# Reading a minibinder's interface with an ABC transporter ATPase

The target is the ATPase subunit of an ABC-type multidrug transport system.

Target sequence: MQPDILKVDSVQLSFNDRKILQDVFLQCRRGEIVGLLGRNGSGKSSLLKIIFGSLIPSYKYVSINDEYIYSGYADGRIAYLPQHNYLPHGIKISALARTMIDKLFWEEFADQQIYQKHHHKTVGQLSGGELRMLETLMIIYNKADFILLDEPFTHISPVQTEYFKPVIKACAKRKGIIITDHQYYNVLDVSDKLIVLENGCTKPINHVDELITYHYISGIK

Starting minibinder: MFSKKVKEIIKIAKEVAARQFGLKPDGVKVKQAVQKSKDKLLVVFLNEKTGEKVIREFDIEED

Modelled complex:
């Protein structure tokens, strides 16, 4: 039986007569991590929000197994980690976890050091890095089949990043993941395939050397 | 009549959903909630910005 597939096509988005997205094609299978690369202002976060449904574009086609979905969040099949902090600060972490964490993944989640150390605290008592890690865990252990990660590594330490990579990879065995981050080397490290968003268009990348062509990295001699 | 645990789930889920969508706290409303079984809760939220229904299932921990 083939794994579920999320398809995104024909996305068109404009702000104030400026076209941000014009020709978008992207697929993500359950069991797969798709790295979405692009310069600041290329529309990466806007594309993820459009797939999730929190941003309404001029046009889009989004489907799971060729069944059209208007909004990815509507039936809980797609979960999104936004760039901004989204967890309410006054809520006890154990209460938050009981609400958001899929029961099937509870033991794996509860073994995470952030939860072991802090489950009796409120969200507001966490450091910025700890908060970002908790926010990411709440998304990856959600009931959703597809996970959209918008800059999960940006506010955490290099040590925390290396801890998190295996957790994200293990999640991908059960879910489809689309990930973007400014730290492109971390995206390269976890992704099974890569797509560059440039000039409103998506382009598949077969080799990392193609990133030089898109001016993502300097040529290495 | 929902238990204290179920009311807490609904309150937390509503607050998180609003923040995930980038909406003010009153931008998401609970339209319907149904306890499907001893351990399952179905909630229908309304996204006030788009008019779209958002359906979520939650696990309820046994006492």
């Amino acid at each position: 039986m083939q794994p579920d597939i999320l398809k995104v096509d024909s996305v068109q988005l404009s702000f104030n007569d400026r076209k941000i997205l014009q020709d978008v094609f992207l697929q993500c299978r359950r069991g797969e991590i798709v790295g979405l690369l692009g310069r600041n202002g290329s529309g990466k976060s806007s594309l993820l929000k459009i797939i999730f449904g929190s941003l309404i574009p001029s046009y889009k086609y989004v489907s799971i197994n060729d069944e059209y979905i208007y909004s990815g969040y509507a039936d809980g099949r797609i979960a999104y980690l936004p760039q901004h902090n989204y967890l309410p600060h006054g809520i006890k972490i154990s209460a938050l976890a009981r609400t958001m964490i899929d029961k099937l993944f509870w033991e794996e989640f509860a073994d995470q050091q952030i939860y072991q150390k802090h489950h009796h605290k409120t969200v507001g008592q966490l450091s910025g890095g700890e908060l970002r890690m908790l926010e990411t865990l709440m998304i990856i252990y959600n009931k959703a089949d597809f996970i959209l990660l918008d800059e999960p590594f940006t506010h955490i330490s290099p040590v925390q990043t290396e801890y998190f990579k295996p957790v994200i990879k293990a999640c991908a065995k059960r879910k489809g993941i689309i990930i973007t981050d400014h730290q492109y080397y971390n995206v390269l490290d976890v992704s099974d395939k890569l797509i560059v968003l440039e000039n409103g268009c998506t382009k598949p990348i077969n080799h990392v050397d193609e990133l030089i062509t898109y001016h993502y990295i300097s040529g290495i001699k | 009549m929902f238990s204290k645990k179920v009311k807490e789930i609904i309150k937390i889920a509503k607050e998180v959903a609003a923040r995930q969508f980038g909406l003010k706290p009153d931008g998401v409303k609970v339209k319907q909630a149904v306890q499907k079984s001893k351990d399952k809760l179905l909630v229908v939220f309304l996204n006030e910005k788009t008019g779209e229904k958002v359906i979520r299932e939650f696990d309820i921990e046994e006492d």

Every structure here is a computed model, and every binding outcome is a prediction rather than a measurement.

## The third strand

Is a variant carrying E52N and F58W predicted to bind worse than the starting design? Yes, worse. The binder's E52 hydrogen-bonds to target S71 and Y73, whereas the shorter asparagine keeps only the contact with Y70. W58 still rests on target T99 and adds a hydrogen bond to its backbone. With both replacements made together, neither can be blamed alone. The start remains the incumbent, the best design so far.

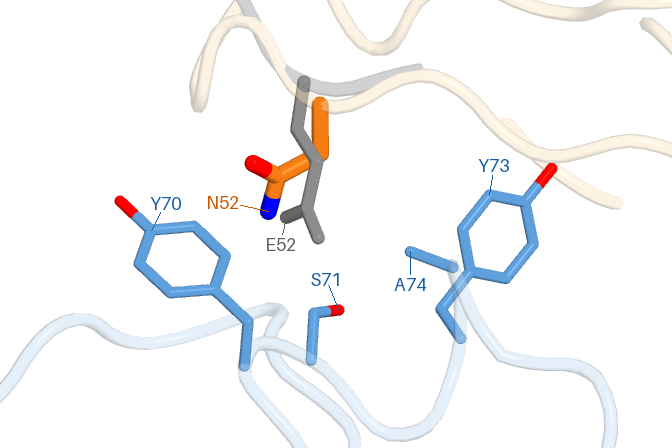
E52N beside target Y70, S71, Y73 and A74, with the old side chain gray, the new one orange and target residues blue. Only one of the repeated predictions is pictured each time, with dashes for its possible hydrogen bonds; a bond that most other predictions lack is treated as absent in the text.

Consider E57Y. Does it raise, lower or preserve predicted binding? It preserves it. The glutamate forms a salt bridge with target K143, which the tyrosine only grazes. That charge pair appears dispensable, but with no gain the incumbent stays.

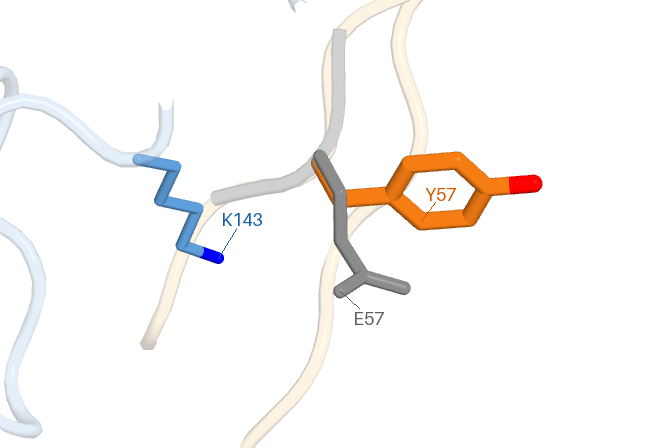
E57Y beside target K143.

## Helix position 20 and the C-terminal tail

Is the Q20K variant expected to hold the target more tightly? Seemingly not; its grip loosens drastically. Q20, in the binder's first helix, lies against target Y86, but with lysine the model finds no reliable placement for the binder. A positive charge may be unwelcome among these aromatic rings, though there are no trustworthy new contacts to confirm it. We keep Q20.

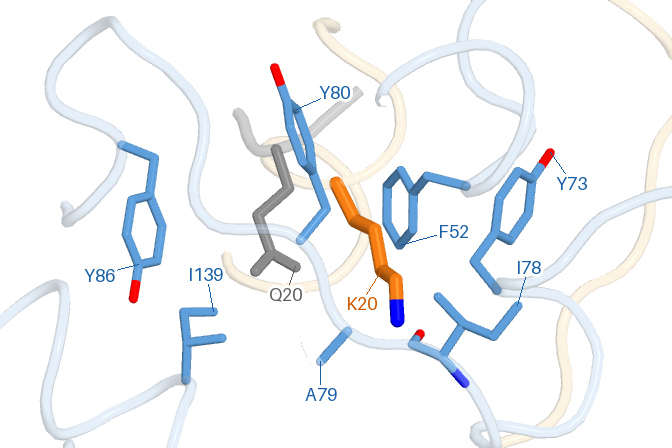
Q20K, laid onto the earlier design's pose, among target F52, Y73, Y80, Y86 and I139.

Does E61M strengthen the modelled hold on the target? Yes, it does. The glutamate in the binder's tail hardly reaches target R98, while methionine settles against K103 and W106. A flexible, nonpolar side chain plausibly suits both the lysine's hydrocarbon stem and the tryptophan ring. This variant becomes the incumbent.

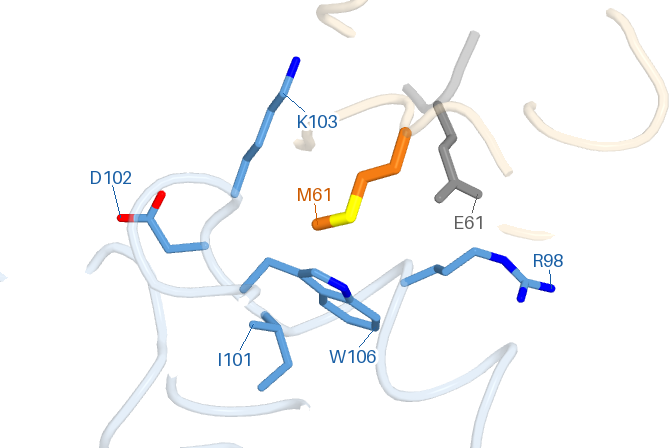
E61M near target R98, K103 and W106.

What do Q20L and M61E together do to the computed strength of the complex? They weaken it greatly. Restoring glutamate at 61 gives up the contacts with target K103 and W106. Leucine at 20 keeps target Y86 and adds P82, while a backbone hydrogen bond between binder I55 and target A74 disappears. Undoing the methionine probably explains part of the fall, and the leucine's share is not isolated. Neither replacement is kept.

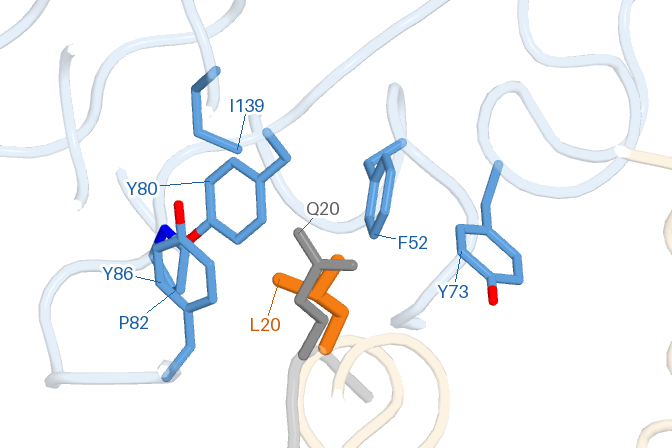
Q20L near target F52, Y73, Y80, P82 and Y86.

Does M61I confer improved recognition of the target? No, predicted recognition worsens. Isoleucine still meets target W106 but trades K103 for R98, and a new salt bridge from binder D63 to R98 does not compensate. Being nonpolar is apparently not enough; methionine's longer, unbranched chain may be what spans K103 and W106. M61 stays.

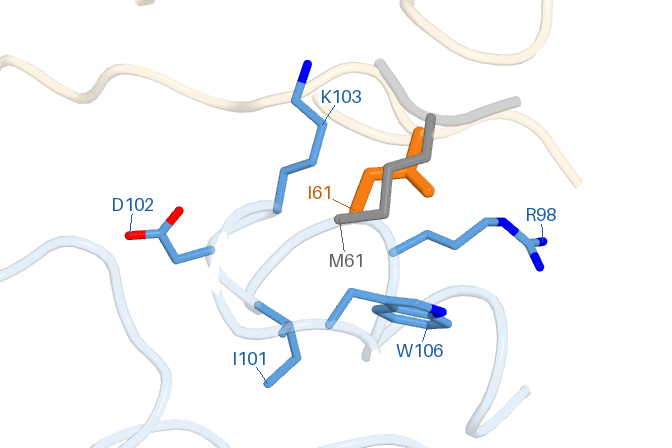
M61I near target R98, K103 and W106.

Is the variant with I9V and Q20N a worse predicted binder than the incumbent? Yes, far worse. Position 9 only skims target T99 with either side chain. Asparagine, one carbon shorter than glutamine, exchanges firm contact with target Y86 for glancing ones with F52, Y80, P82 and Y86. The helix also loses its E8 salt bridge to target R98 and its E15 contact with P88. Lost reach at 20 is a plausible cause, but I9V could contribute. Both are dropped.

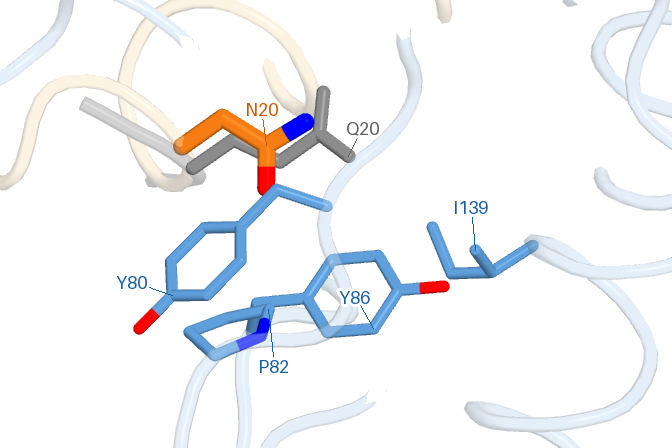
Q20N near target Y80, P82, Y86 and I139.

Take D63E, at the binder's very end. Does modelled binding rise, fall or hold steady? It holds steady. The aspartate has no consistent partner, whereas the longer glutamate lies along target R98 and forms a salt bridge with it. A charge pair on a probably mobile, water-exposed tail may be worth little. The incumbent stands.

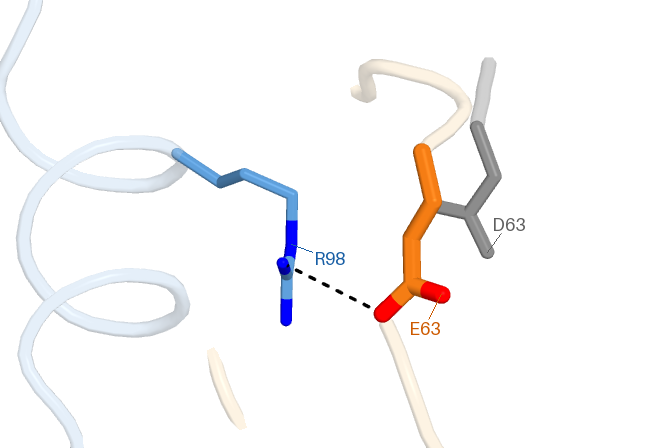
D63E beside target R98.

## Where strand and helix meet the target

Does the D59W variant cling more tightly in the model? Seemingly not; its grip slackens. D59, on the third strand, hydrogen-bonds to the backbone of target K103 and forms a salt bridge with K143, despite sitting near the like-charged D102. Tryptophan merely leans on K103. Those polar links seem to outweigh the repulsion, so D59 remains.

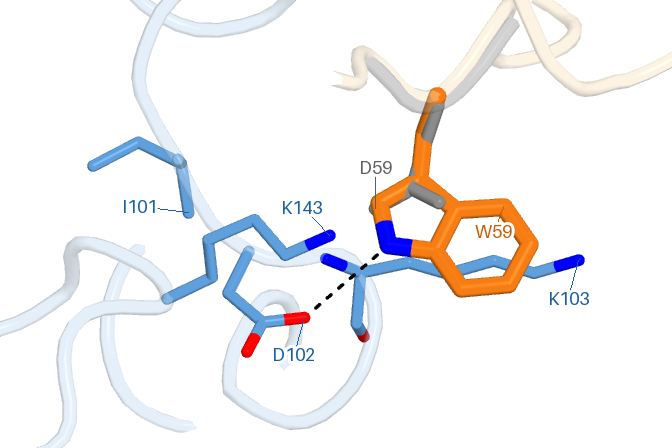
D59W near target I101, D102, K103 and K143.

Is A13Y predicted to strengthen binding? Yes, binding gets stronger. The helix alanine just brushes target T99, and tyrosine touches T99 and M100 only lightly, which hardly explains the gain. Hydrogen bonds appear elsewhere, from binder Q20 to the target's Y80 backbone, from N47 to target Y73, and from the E57 backbone to target K143. The larger ring may help seat the whole binder. Y13 joins M61 in the incumbent.

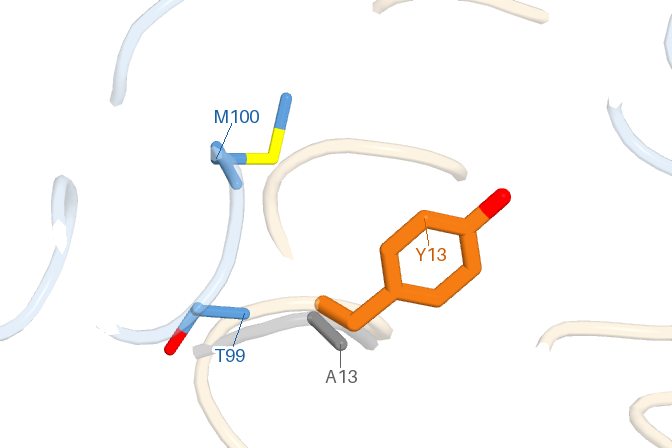
A13Y beside target T99 and M100.

What does I55V do to the predicted strength of the complex? Nothing notable. This strand residue pairs with target A74 through a backbone-to-backbone hydrogen bond, which valine makes just as isoleucine does. We stay with I55.

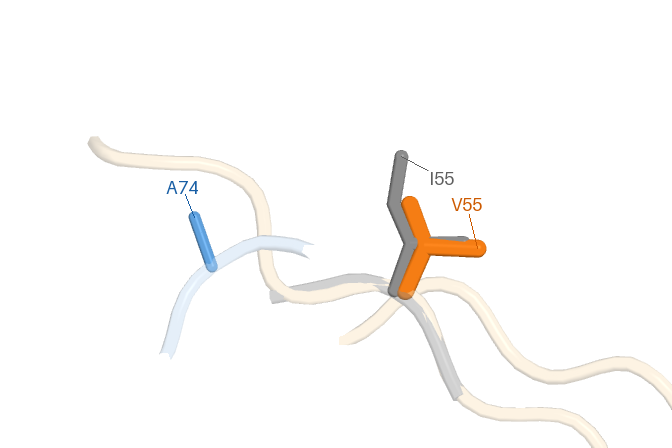
I55V beside target A74.

## The patch around target Y73 and the helix face

Do F21L and E52V together improve recognition in the model? Yes, recognition improves. Leucine at 21 keeps the phenylalanine's contacts with target F52 and Y73 and adds S54. Valine at 52 replaces hydrogen bonds to target S71 and Y73 with nonpolar contact, so those bonds are evidently not essential. Binder Y13 also sits more firmly on target T99. Compact nonpolar groups may fit well around Y73, though the credit cannot be divided. Both replacements enter the incumbent.

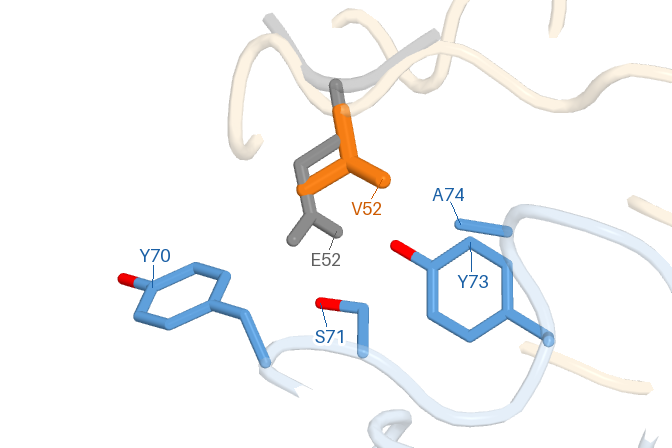
E52V near target Y70, S71, Y73 and A74.

Is the E15M variant expected to bind worse than the incumbent? No, they are comparable. The helix glutamate rests against target P88, and methionine shifts to I91. One contact replaces another, so E15 is retained.

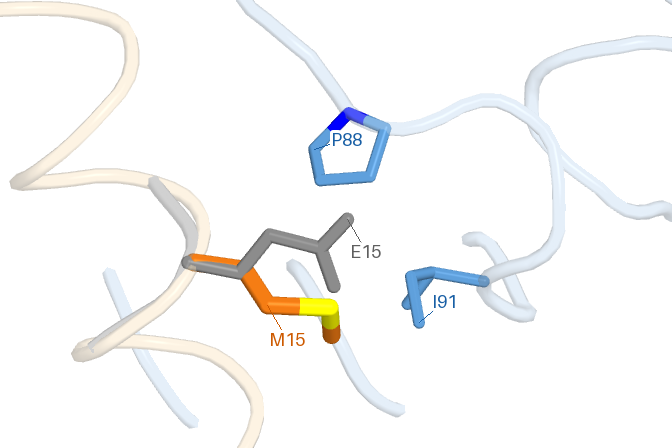
E15M beside target P88 and I91.

## The interface's edges and its nonpolar patches

Consider E57Y again, now on the current incumbent. Does it raise, lower or preserve computed binding? It preserves it. Here position 57 hydrogen-bonds to target K143 through its backbone, which tyrosine can do equally well. Binder D59 loses its hydrogen bond to target K103 and D63 gains a salt bridge with R98, with no clear net effect. E57 stays.

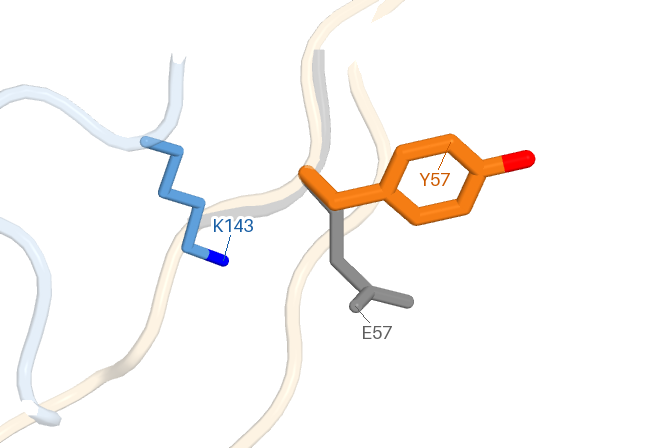
E57Y next to target K143.

Does the T50E variant grip more tightly in the prediction? Seemingly not; its grip stays similar. This loop threonine scarcely meets target Y73, and glutamate only grazes Y73 and target I56. The position seems too peripheral for the added charge to matter, and the incumbent is unchanged.

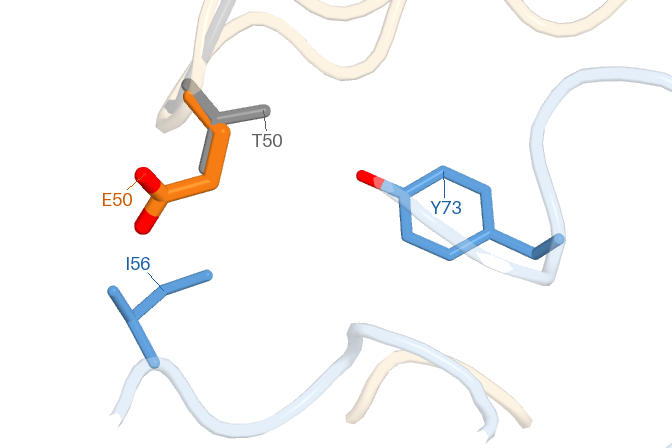
T50E near target I56 and Y73.

Do I12T and L21H strengthen the modelled hold? No, binding gets much weaker. Binder I12 nestles among target I91, A95, L96 and T99, and threonine loses A95. Histidine at 21 keeps the leucine's neighbours, target F52, S54 and Y73. So small a change in contacts suggests that the cost lies in placing polar groups against largely nonpolar surfaces, although either replacement could dominate. Neither is kept.

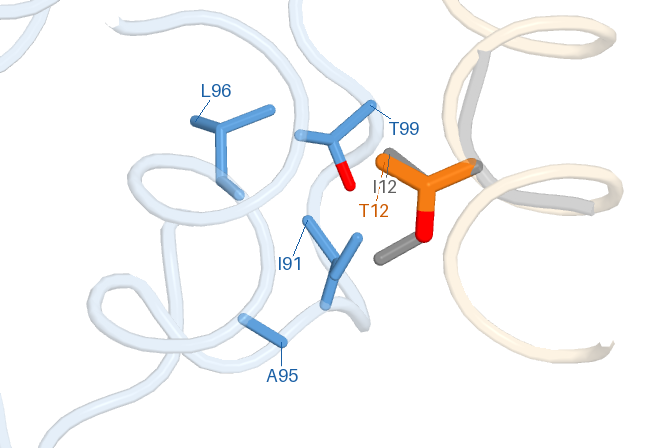
I12T among target I91, A95, L96 and T99.

## What the target wants from a binder

The best design overall carries A13Y, F21L, E52V and E61M. It is predicted to bind far better than the start, with a confidently modelled interface.

Final minibinder: MFSKKVKEIIKIYKEVAARQLGLKPDGVKVKQAVQKSKDKLLVVFLNEKTGVKVIREFDIMED

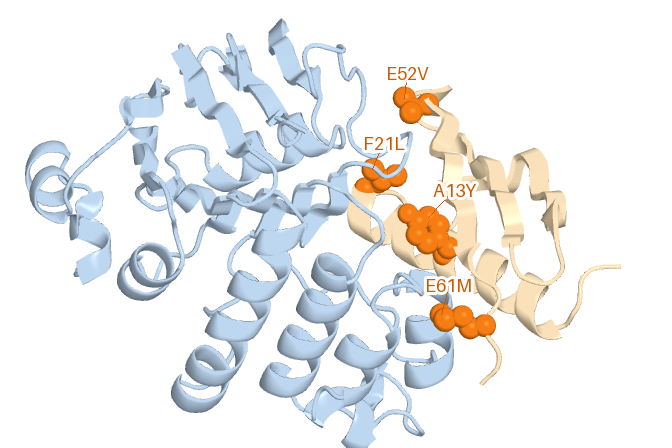
The final complex, with the target pale blue, the binder pale orange and side chains that differ from the start as orange spheres.

The predictions favor a largely nonpolar helix face, with binder I12 against target I91, A95, L96 and T99, V16 against Y86, P88 and M100, and a larger tyrosine at 13 beside T99. Around target Y73 they favor L21 and V52, adopted as a pair. They also favor glutamine at 20, which touches target F52 and Y86 and hydrogen-bonds to the Y80 backbone. Every variant that alters it fares far worse, though only lysine is tested alone.

Along the third strand, the models retain backbone pairing with target A74 and favor aspartate at 59 for K103 and K143. In the tail, they prefer methionine at 61, spanning target K103 and W106, to isoleucine or glutamate. Binder positions 15, 50, 55, 57 and 63 tolerate the replacements tried.

The predictions argue against changing Q20, making positions 12 and 21 polar together, pairing N52 with W58, or trading D59's polar links for bulk. An extra salt bridge at the edge brings no expected gain by itself.